Side-chain changes in a nanobody against a Sulfurovum nucleotidyl transferase domain

The target, a polymerase nucleotidyl transferase domain-containing protein from Sulfurovum sp., possibly just one domain of it: MDVVSVLKKIKPQLENEGFMIDGIVGSYAYGDHTAASDVDILYHVDETFVRKHHGFATFSRIAEIKQLLAEKLHKEVDLIASRGLSETAKKYMLSRVLNV

The starting nanobody, numbered sequentially along its chain: QVQLQESGGGLVQAGGSLTLSCAVSGLTFRIQALGWFRQAPGKEREFVAAILIILDYTYYTDSVKGRFTISRDNAKNTVFLQMNSLKPEDTAVYYCAAVRRFSRLRGNSPGFYNYWGQGTQVTVSS

Modelled complex:
């Protein structure tokens, strides 16, 4: 099962807790990935997520989700925040985002 | 990949104010959180403040709440620590820290942070 298909399958359960997958960026979005390439996943969280996971539990739950995604994909995953980005980061993000 | 450079440290009288800056360079889009730690001579490095990039949520250790403010300037990839009502016990080397990949460690633990600056000395005299 490819990366997009795996993410589509798990996306609804994550969105139910307020963790939003916004797309794939980096080498998987450009199609120049290798077997060793990390999967770069663009995400944000909503107020439901923050209310459910208080204080530093917010950080811990994001780490758990990263690990869950890596396990489902059988690949290393980097989570990239889609909000709060600098202007340089916005230019990188706007180059290519693969929808999920 | 990510480099952090602190500035703004110095000598200040008790009750005074100081603003620390941390310039973040390199692959900055991968940073998920930024924070400040401090270390006094003979003590362990302790958490001061952190900011979560995705929502600009801020976190403080109890001893600095109401006196210190962490903030950021997205346009310059800079995080700040505004320190007001300074006390002699705030004397320490202050370190900027950044997280690329969240781990299961607590967000106030030094081990949670992947990148560190060189530190800037803050000395508060009575």
């Amino acid at each position: 099962m490819d990366v997009v298909s795996v993410l589509k399958k798990i996306k609804p359960q994550l969105e139910n807790e307020g963790f939003m997958i916004d797309g794939i960026v980096g080498s998987y979005a450009y199609g120049d990935h290798t077997a060793a390439s990390d999967v770069d996943i663009l995400y944000h969280v909503d107020e439901t997520f923050v209310r459910k996971h208080h204080g530093f539990a917010t950080f811990s739950r994001i780490a758990e989700i990263k690990q869950l995604l890596a396990e489902k994909l059988h690949k290393e995953v980097d989570l990239i925040a889609s909000r709060g980005l600098s202007e340089t980061a916005k230019k990188y993000m706007l180059s290519r985002v693969l929808n999920v | 990949q990510v480099q952090l450079q602190e500035s703004g440290g110095g000598l200040v009288q008790a009750g005074g104010s100081l603003t620390l800056s941390c310039a973040v360079s390199g692959l900055t889009f991968r940073i998920q959180a930024l924070g400040w730690f401090r270390q006094a001579p003979g003590k362990e490095r302790e958490f001061v403040a952190a900011i979560l990039i995705i929502l600009d949520y801020t976190y403080y250790t109890d001893s600095v709440k109401g006196r210190f403010t962490i903030s950021r300037d997205n346009a310059k990839n800079t995080v700040f620590l505004q320190m007001n009502s300074l006390k002699p016990e705030d004397t320490a080397v202050y370190y900027c820290a950044a997280v690329r990949r969240f781990s299961r460690l607590r967000g106030n633990s030094p081990g949670f942070y992947n990148y560190w600056g060189q530190g800037t000395q803050v000395t508060v005299s009575s």

The site ran from a largely hydrophobic helical patch around the target's Phe56 and Phe59, across strands bearing Tyr43 and Ala81, to acidic Asp38, Asp40 and Asp78. All structures and outcomes here were computed, not measured. Each mutant was built on the incumbent, the best design so far, and compared with it.

We begin in CDR1, where tyrosine in place of Phe29 ranked about level with the start. Both rings lay against the target's Ile80, Ala89 and Met93, and the added hydroxyl found no hydrogen-bond partner. Phenylalanine stayed.

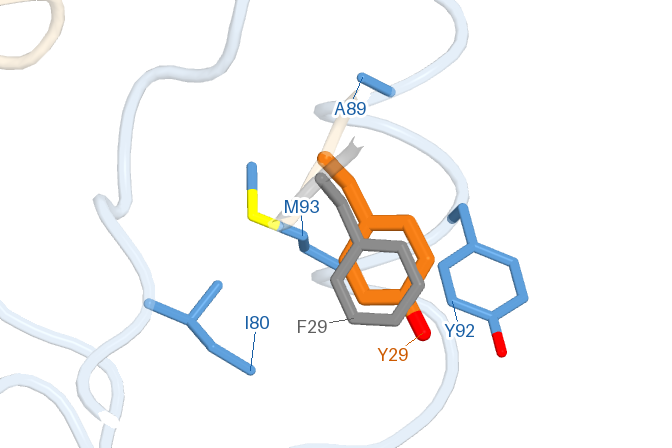
Tyrosine in place of Phe29, with the old side chain gray, the new one orange, and target Ile80, Ala89, Tyr92 and Met93 blue. Only one of the repeated predictions is pictured each time, with dashes for its possible hydrogen bonds; the description keeps to bonds found in a majority of the models.

Tryptophan in place of Phe112, in CDR3, ranked far lower. It still touched the target's Phe59, but the binder's Arg101 lost its salt bridge to target Asp78, and binder Phe29 left target Ile80. The larger ring may have shifted the nanobody.

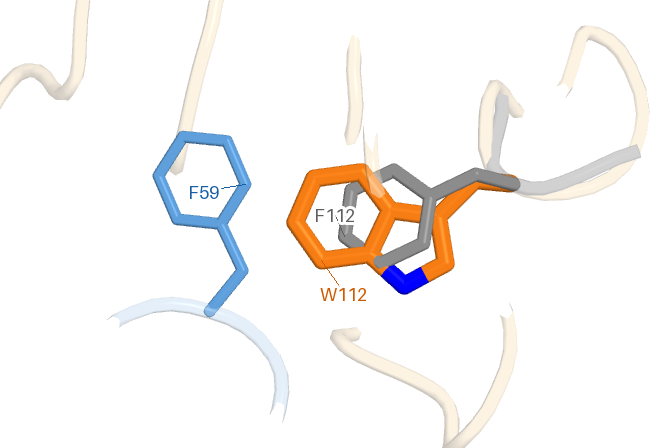
Tryptophan in place of Phe112, beside target Phe59.

Asparagine in place of Gln32 in CDR1, with glutamate in place of Ile54 in CDR2, ranked higher and became the incumbent. The shorter amide kept both hydrogen bonds, to the target's Tyr43 and Leu79 backbone. Glutamate retained isoleucine's packing against target His44, Val45, Ala81 and Arg83, while adding a salt bridge to Arg83 and hydrogen bonds to the backbone of Val45, Ser82 and Arg83. A carboxylate plausibly suited those donors, though neither mutation was tested alone.

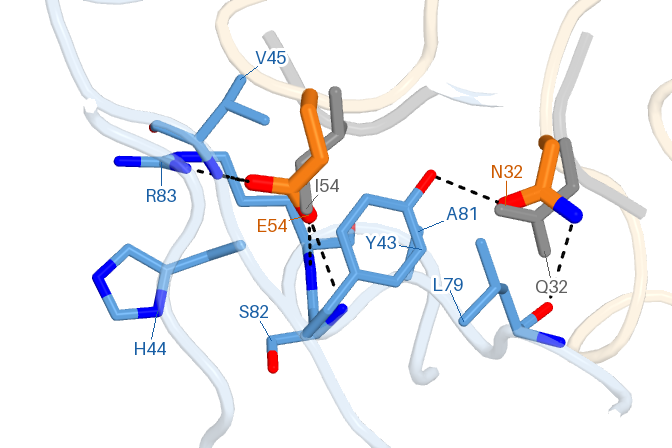
Glutamate in place of Ile54 and asparagine in place of Gln32, with target Tyr43, Val45, Leu79, Ser82 and Arg83.

Within CDR2, aspartate in place of Ile53 and leucine in place of Tyr59 together ranked far lower. Isoleucine had rested on the target's Ala81 and Arg83, whereas aspartate met only Gly84, and binder Glu54 lost its salt bridge. Neighbouring acids may have interfered with each other. Leucine kept tyrosine's contacts and added target Phe59.

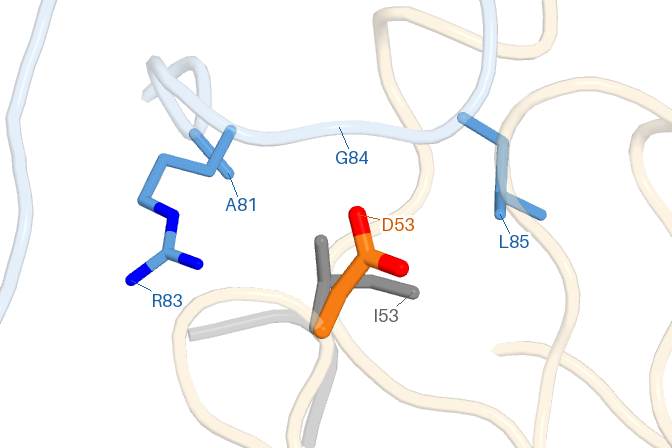
Aspartate in place of Ile53, near target Ala81, Arg83 and Gly84.

Tryptophan in place of Glu54, with isoleucine in place of Phe102 in CDR3, also fell far below the incumbent. The indole packed widely and hydrogen-bonded to target Tyr43, but glutamate's salt bridge and backbone bonds vanished. Isoleucine still touched target Ile62 and Ala63, without the backbone hydrogen bond to Lys66. Extra hydrophobic contact apparently could not replace the polar bonds.

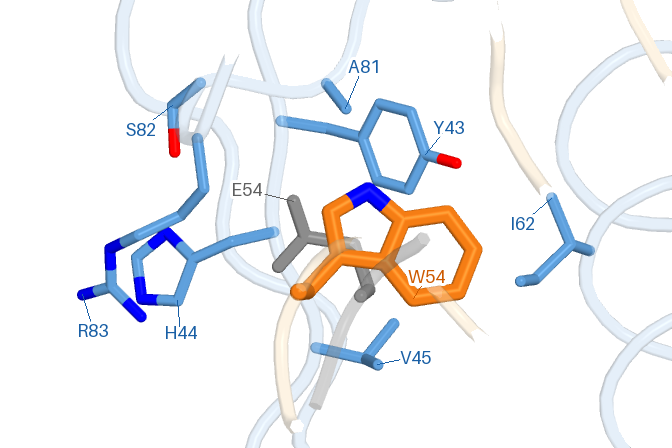
Tryptophan in place of Glu54, among target Tyr43, His44, Val45, Ala81 and Arg83.

Phenylalanine in place of Leu52 in CDR2, plus glycine in place of Arg101 in CDR3, ranked far lower, with no reliable placement on the target. Leucine had fitted against target Phe59 and Ile62, and arginine had paired with Asp38 and Asp78. Crowding, lost charge or both could have been responsible.

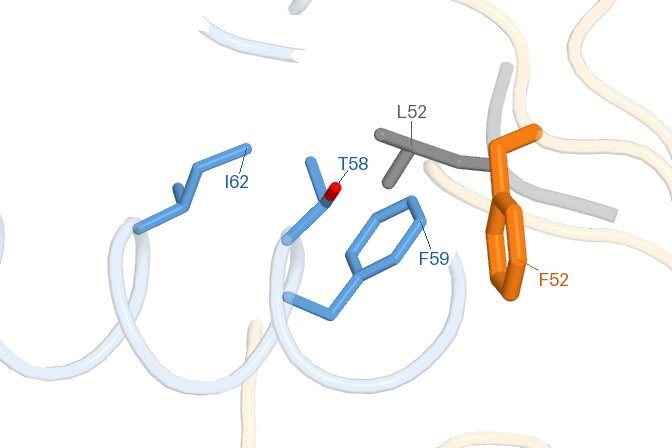
Phenylalanine in place of Leu52, with target Thr58, Phe59 and Ile62.

With prolines in place of Ala33 in CDR1 and Ala50 in CDR2, the ranking dropped steeply, and the docking was again uncertain. Both alanines had touched the target's Phe59. Proline restricts the backbone and lacks an amide hydrogen, so it may have distorted this surface.

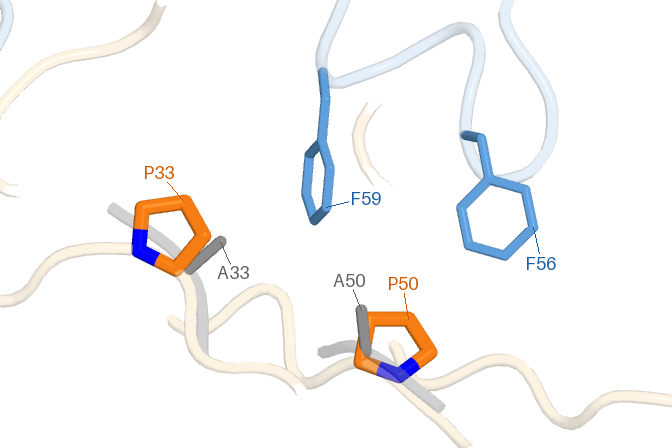
Prolines in place of Ala33 and Ala50, with target Phe56 and Phe59.

Valine in place of Asn108, in CDR3, ranked lower. It sat more firmly on target Phe56, which asparagine had only grazed. However, the binder's Ala50, Leu52 and Ile53 each lost a contact while others formed, so the local gain may have cost fit elsewhere.

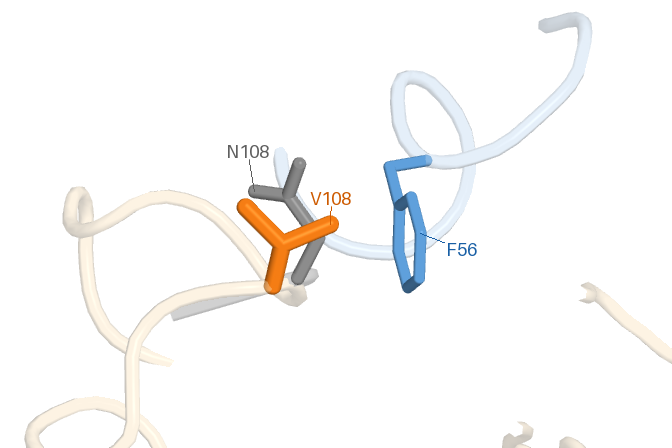
Valine in place of Asn108, beside target Phe56.

Phenylalanine in place of the binder's Tyr59 ranked higher and was carried forward. The ring kept target Gly55 and Phe56 and now reached the target's own Phe59, as did binder Phe102. Shedding the hydroxyl probably suited this nonpolar patch.

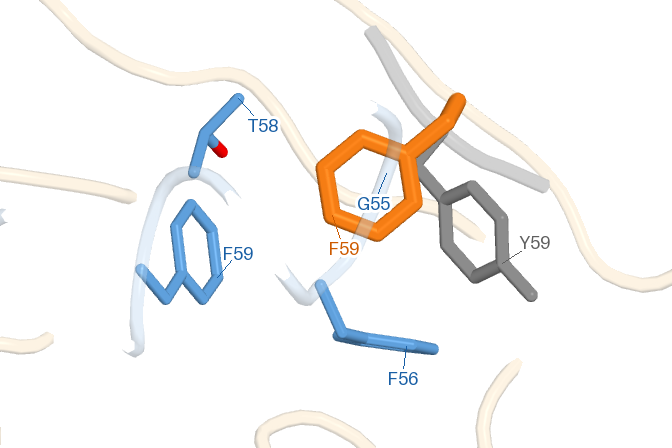
Phenylalanine in place of binder Tyr59, with target Gly55, Phe56, Thr58 and Phe59.

Back in CDR1, serine in place of Phe29 and tyrosine in place of Asn32 ranked far lower, and no trustworthy complex emerged. Phenylalanine had covered target Ile80 and Met93, while asparagine had bonded to Tyr43 and the Leu79 backbone. A bulky ring may not have fitted where that small amide sat, though serine's share was unresolved.

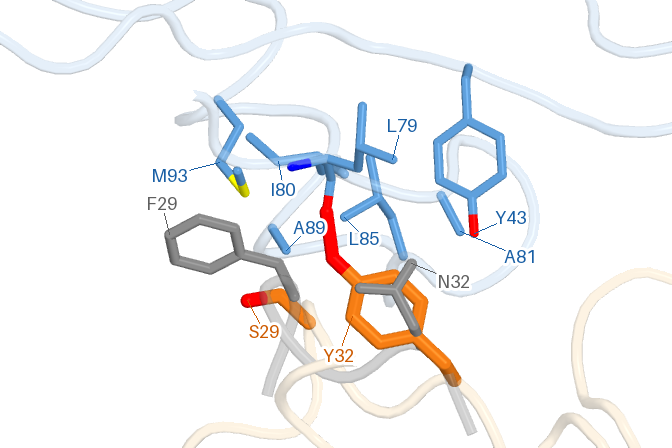
Tyrosine in place of Asn32 and serine in place of Phe29, with target Tyr43, Leu79, Ile80 and Met93.

Leucine in place of the binder's Phe59 left the ranking essentially unchanged, and phenylalanine remained. Both touched target Gly55, Phe56 and Phe59, suggesting that hydrophobic bulk mattered more than aromaticity. This also pointed to Asp53 as the likelier liability in the earlier mutant containing Leu59.

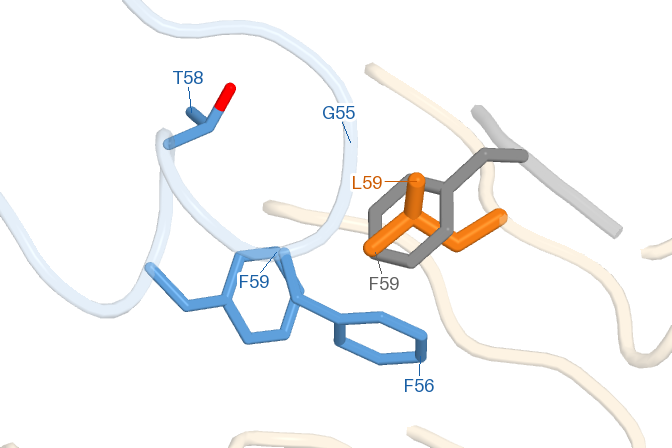
Leucine in place of binder Phe59, with target Gly55, Phe56 and Phe59.

Glutamine in place of Phe29, with aspartate in place of Asn108, roughly tied with the incumbent and was not kept. Glutamine merely brushed the target's Ile80, Leu85, Ala89 and Met93, while aspartate lay on Phe56 as asparagine had. A ring at position 29 therefore seemed dispensable.

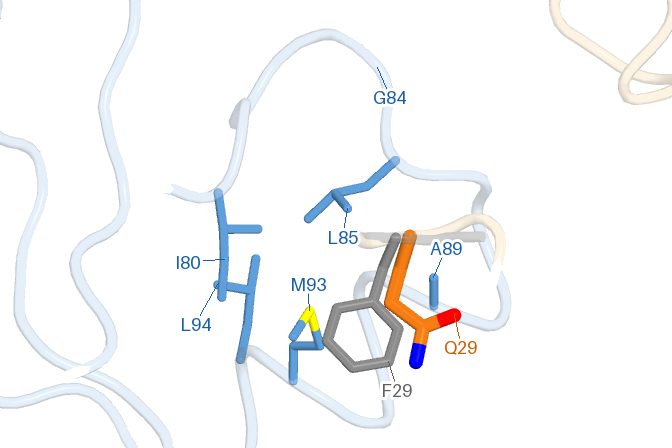
Glutamine in place of Phe29, near target Ile80, Leu85, Ala89 and Met93.

Arginine in place of Tyr57 in CDR2, alongside glutamine in place of Gly107 in CDR3, ranked much lower. Tyrosine had packed against target Val50, Gly55 and Thr58 and hydrogen-bonded to the Gly55 backbone; arginine kept only Val50. Glutamine increased contact with target Phe56 and Phe59, but either the lost ring or the lost glycine flexibility could have outweighed that.

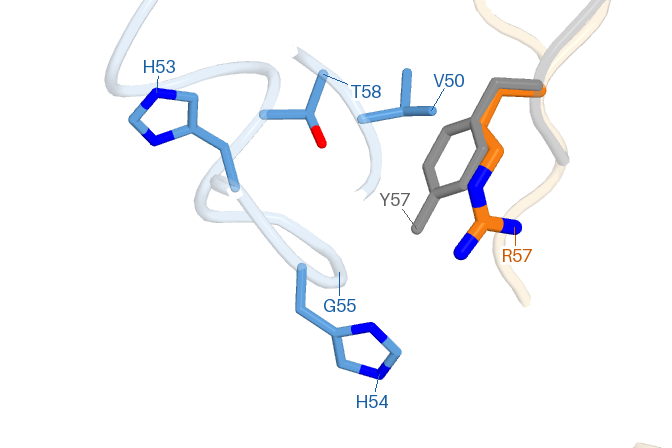
Arginine in place of Tyr57, with target Val50, Gly55 and Thr58.

Glutamate in place of the binder's Phe59, with valine in place of Asn108, came in lower. Glutamate hydrogen-bonded to the target's Gly55 backbone but lost target Phe59, and valine remained on Phe56. A charge seemed ill suited to this patch, yet valine had already lowered the ranking alone, so glutamate's effect was unclear.

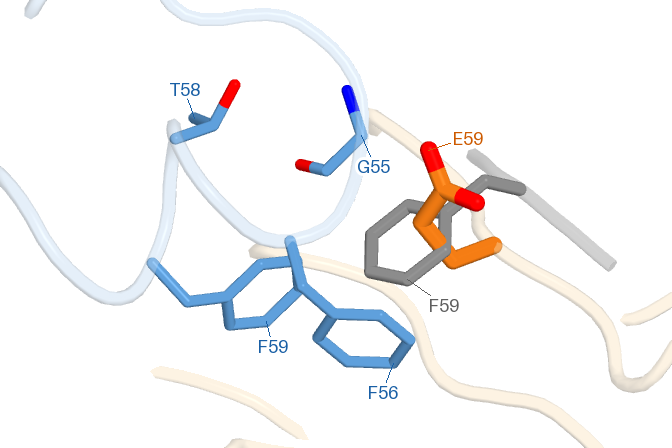
Glutamate in place of binder Phe59, with target Gly55, Phe56 and Phe59.

Asparagine in place of Tyr57, with asparagine in place of Ser103 in CDR3, ranked lower. Position 57 kept just a faint touch on target Val50, while position 103 skimmed Ala63 as before. Both replacements of Tyr57 thus gave up target Gly55 and Thr58, suggesting that its reach mattered, although neither was isolated.

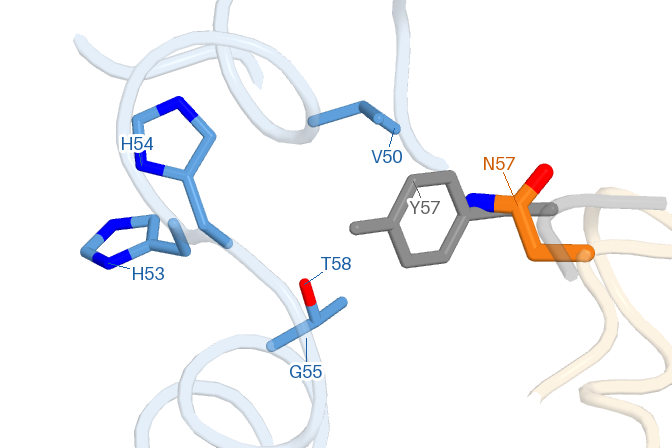
Asparagine in place of Tyr57, with target Val50, Gly55 and Thr58.

Isoleucine in place of Thr28 in CDR1, with leucine in place of Val99 in CDR3, ranked higher and took over as incumbent. Neither original residue had steadily contacted the target. Isoleucine only grazed target Gly84, and leucine made no lasting contact. Binder Phe102 regained its backbone hydrogen bond to target Lys66, but other contacts disappeared, leaving the improvement largely unexplained.

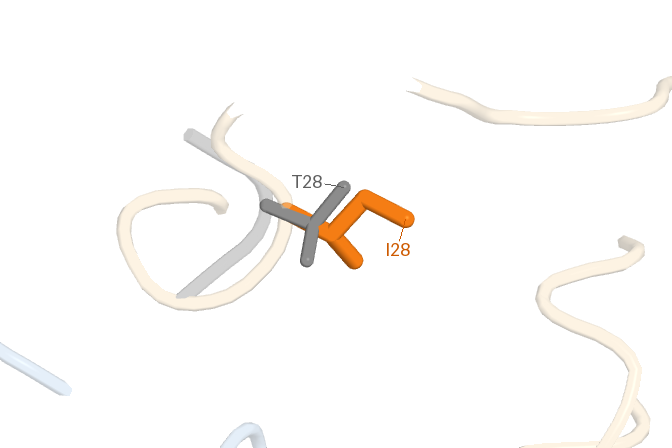
Isoleucine in place of Thr28, with no target residue close enough to draw.

That mutant was the best overall. Carrying Ile28, Asn32, Glu54, Phe59 and Leu99, it ranked far higher than the start, with a confidently predicted interface.

Its sequence: QVQLQESGGGLVQAGGSLTLSCAVSGLIFRINALGWFRQAPGKEREFVAAILIELDYTFYTDSVKGRFTISRDNAKNTVFLQMNSLKPEDTAVYYCAALRRFSRLRGNSPGFYNYWGQGTQVTVSS

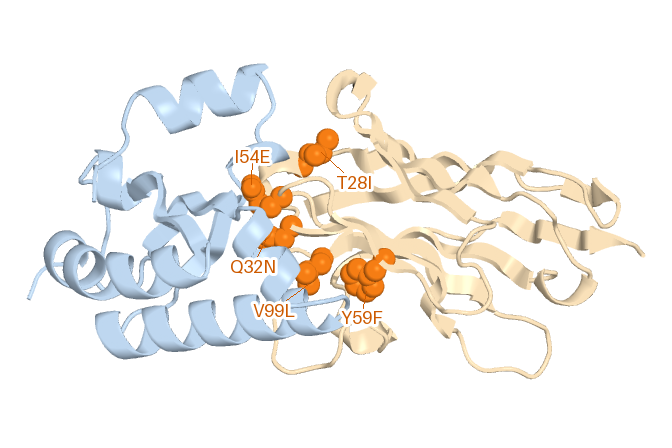
The final complex, with the target pale blue, the binder pale orange and side chains differing from the start as orange spheres.

So what did this target want? The predictions favored nonpolar packing around its Phe56, Phe59 and Ile62, from phenylalanine or leucine at binder position 59, supported by Ala33, Phe47, Ala50, Leu52, Phe102 and Phe112. They favored binder Glu54 facing the target's Arg83 and nearby backbone, with hydrophobic Ile53 next door. They also favored a small amide at binder position 32 for target Tyr43 and Leu79, and tyrosine at 57 for target Gly55 and Thr58. The binder's Arg30, Arg100 and Arg101 met the target's aspartates in the best model, while position 29 appeared tolerant.

The predictions argued against tryptophan at binder position 112 and valine at 108. Less certainly, since these came in pairs, they disfavored prolines at 33 and 50, an acid at 53 or 59, large rings at 32, 52 or 54, and removal of Tyr57 or Arg101.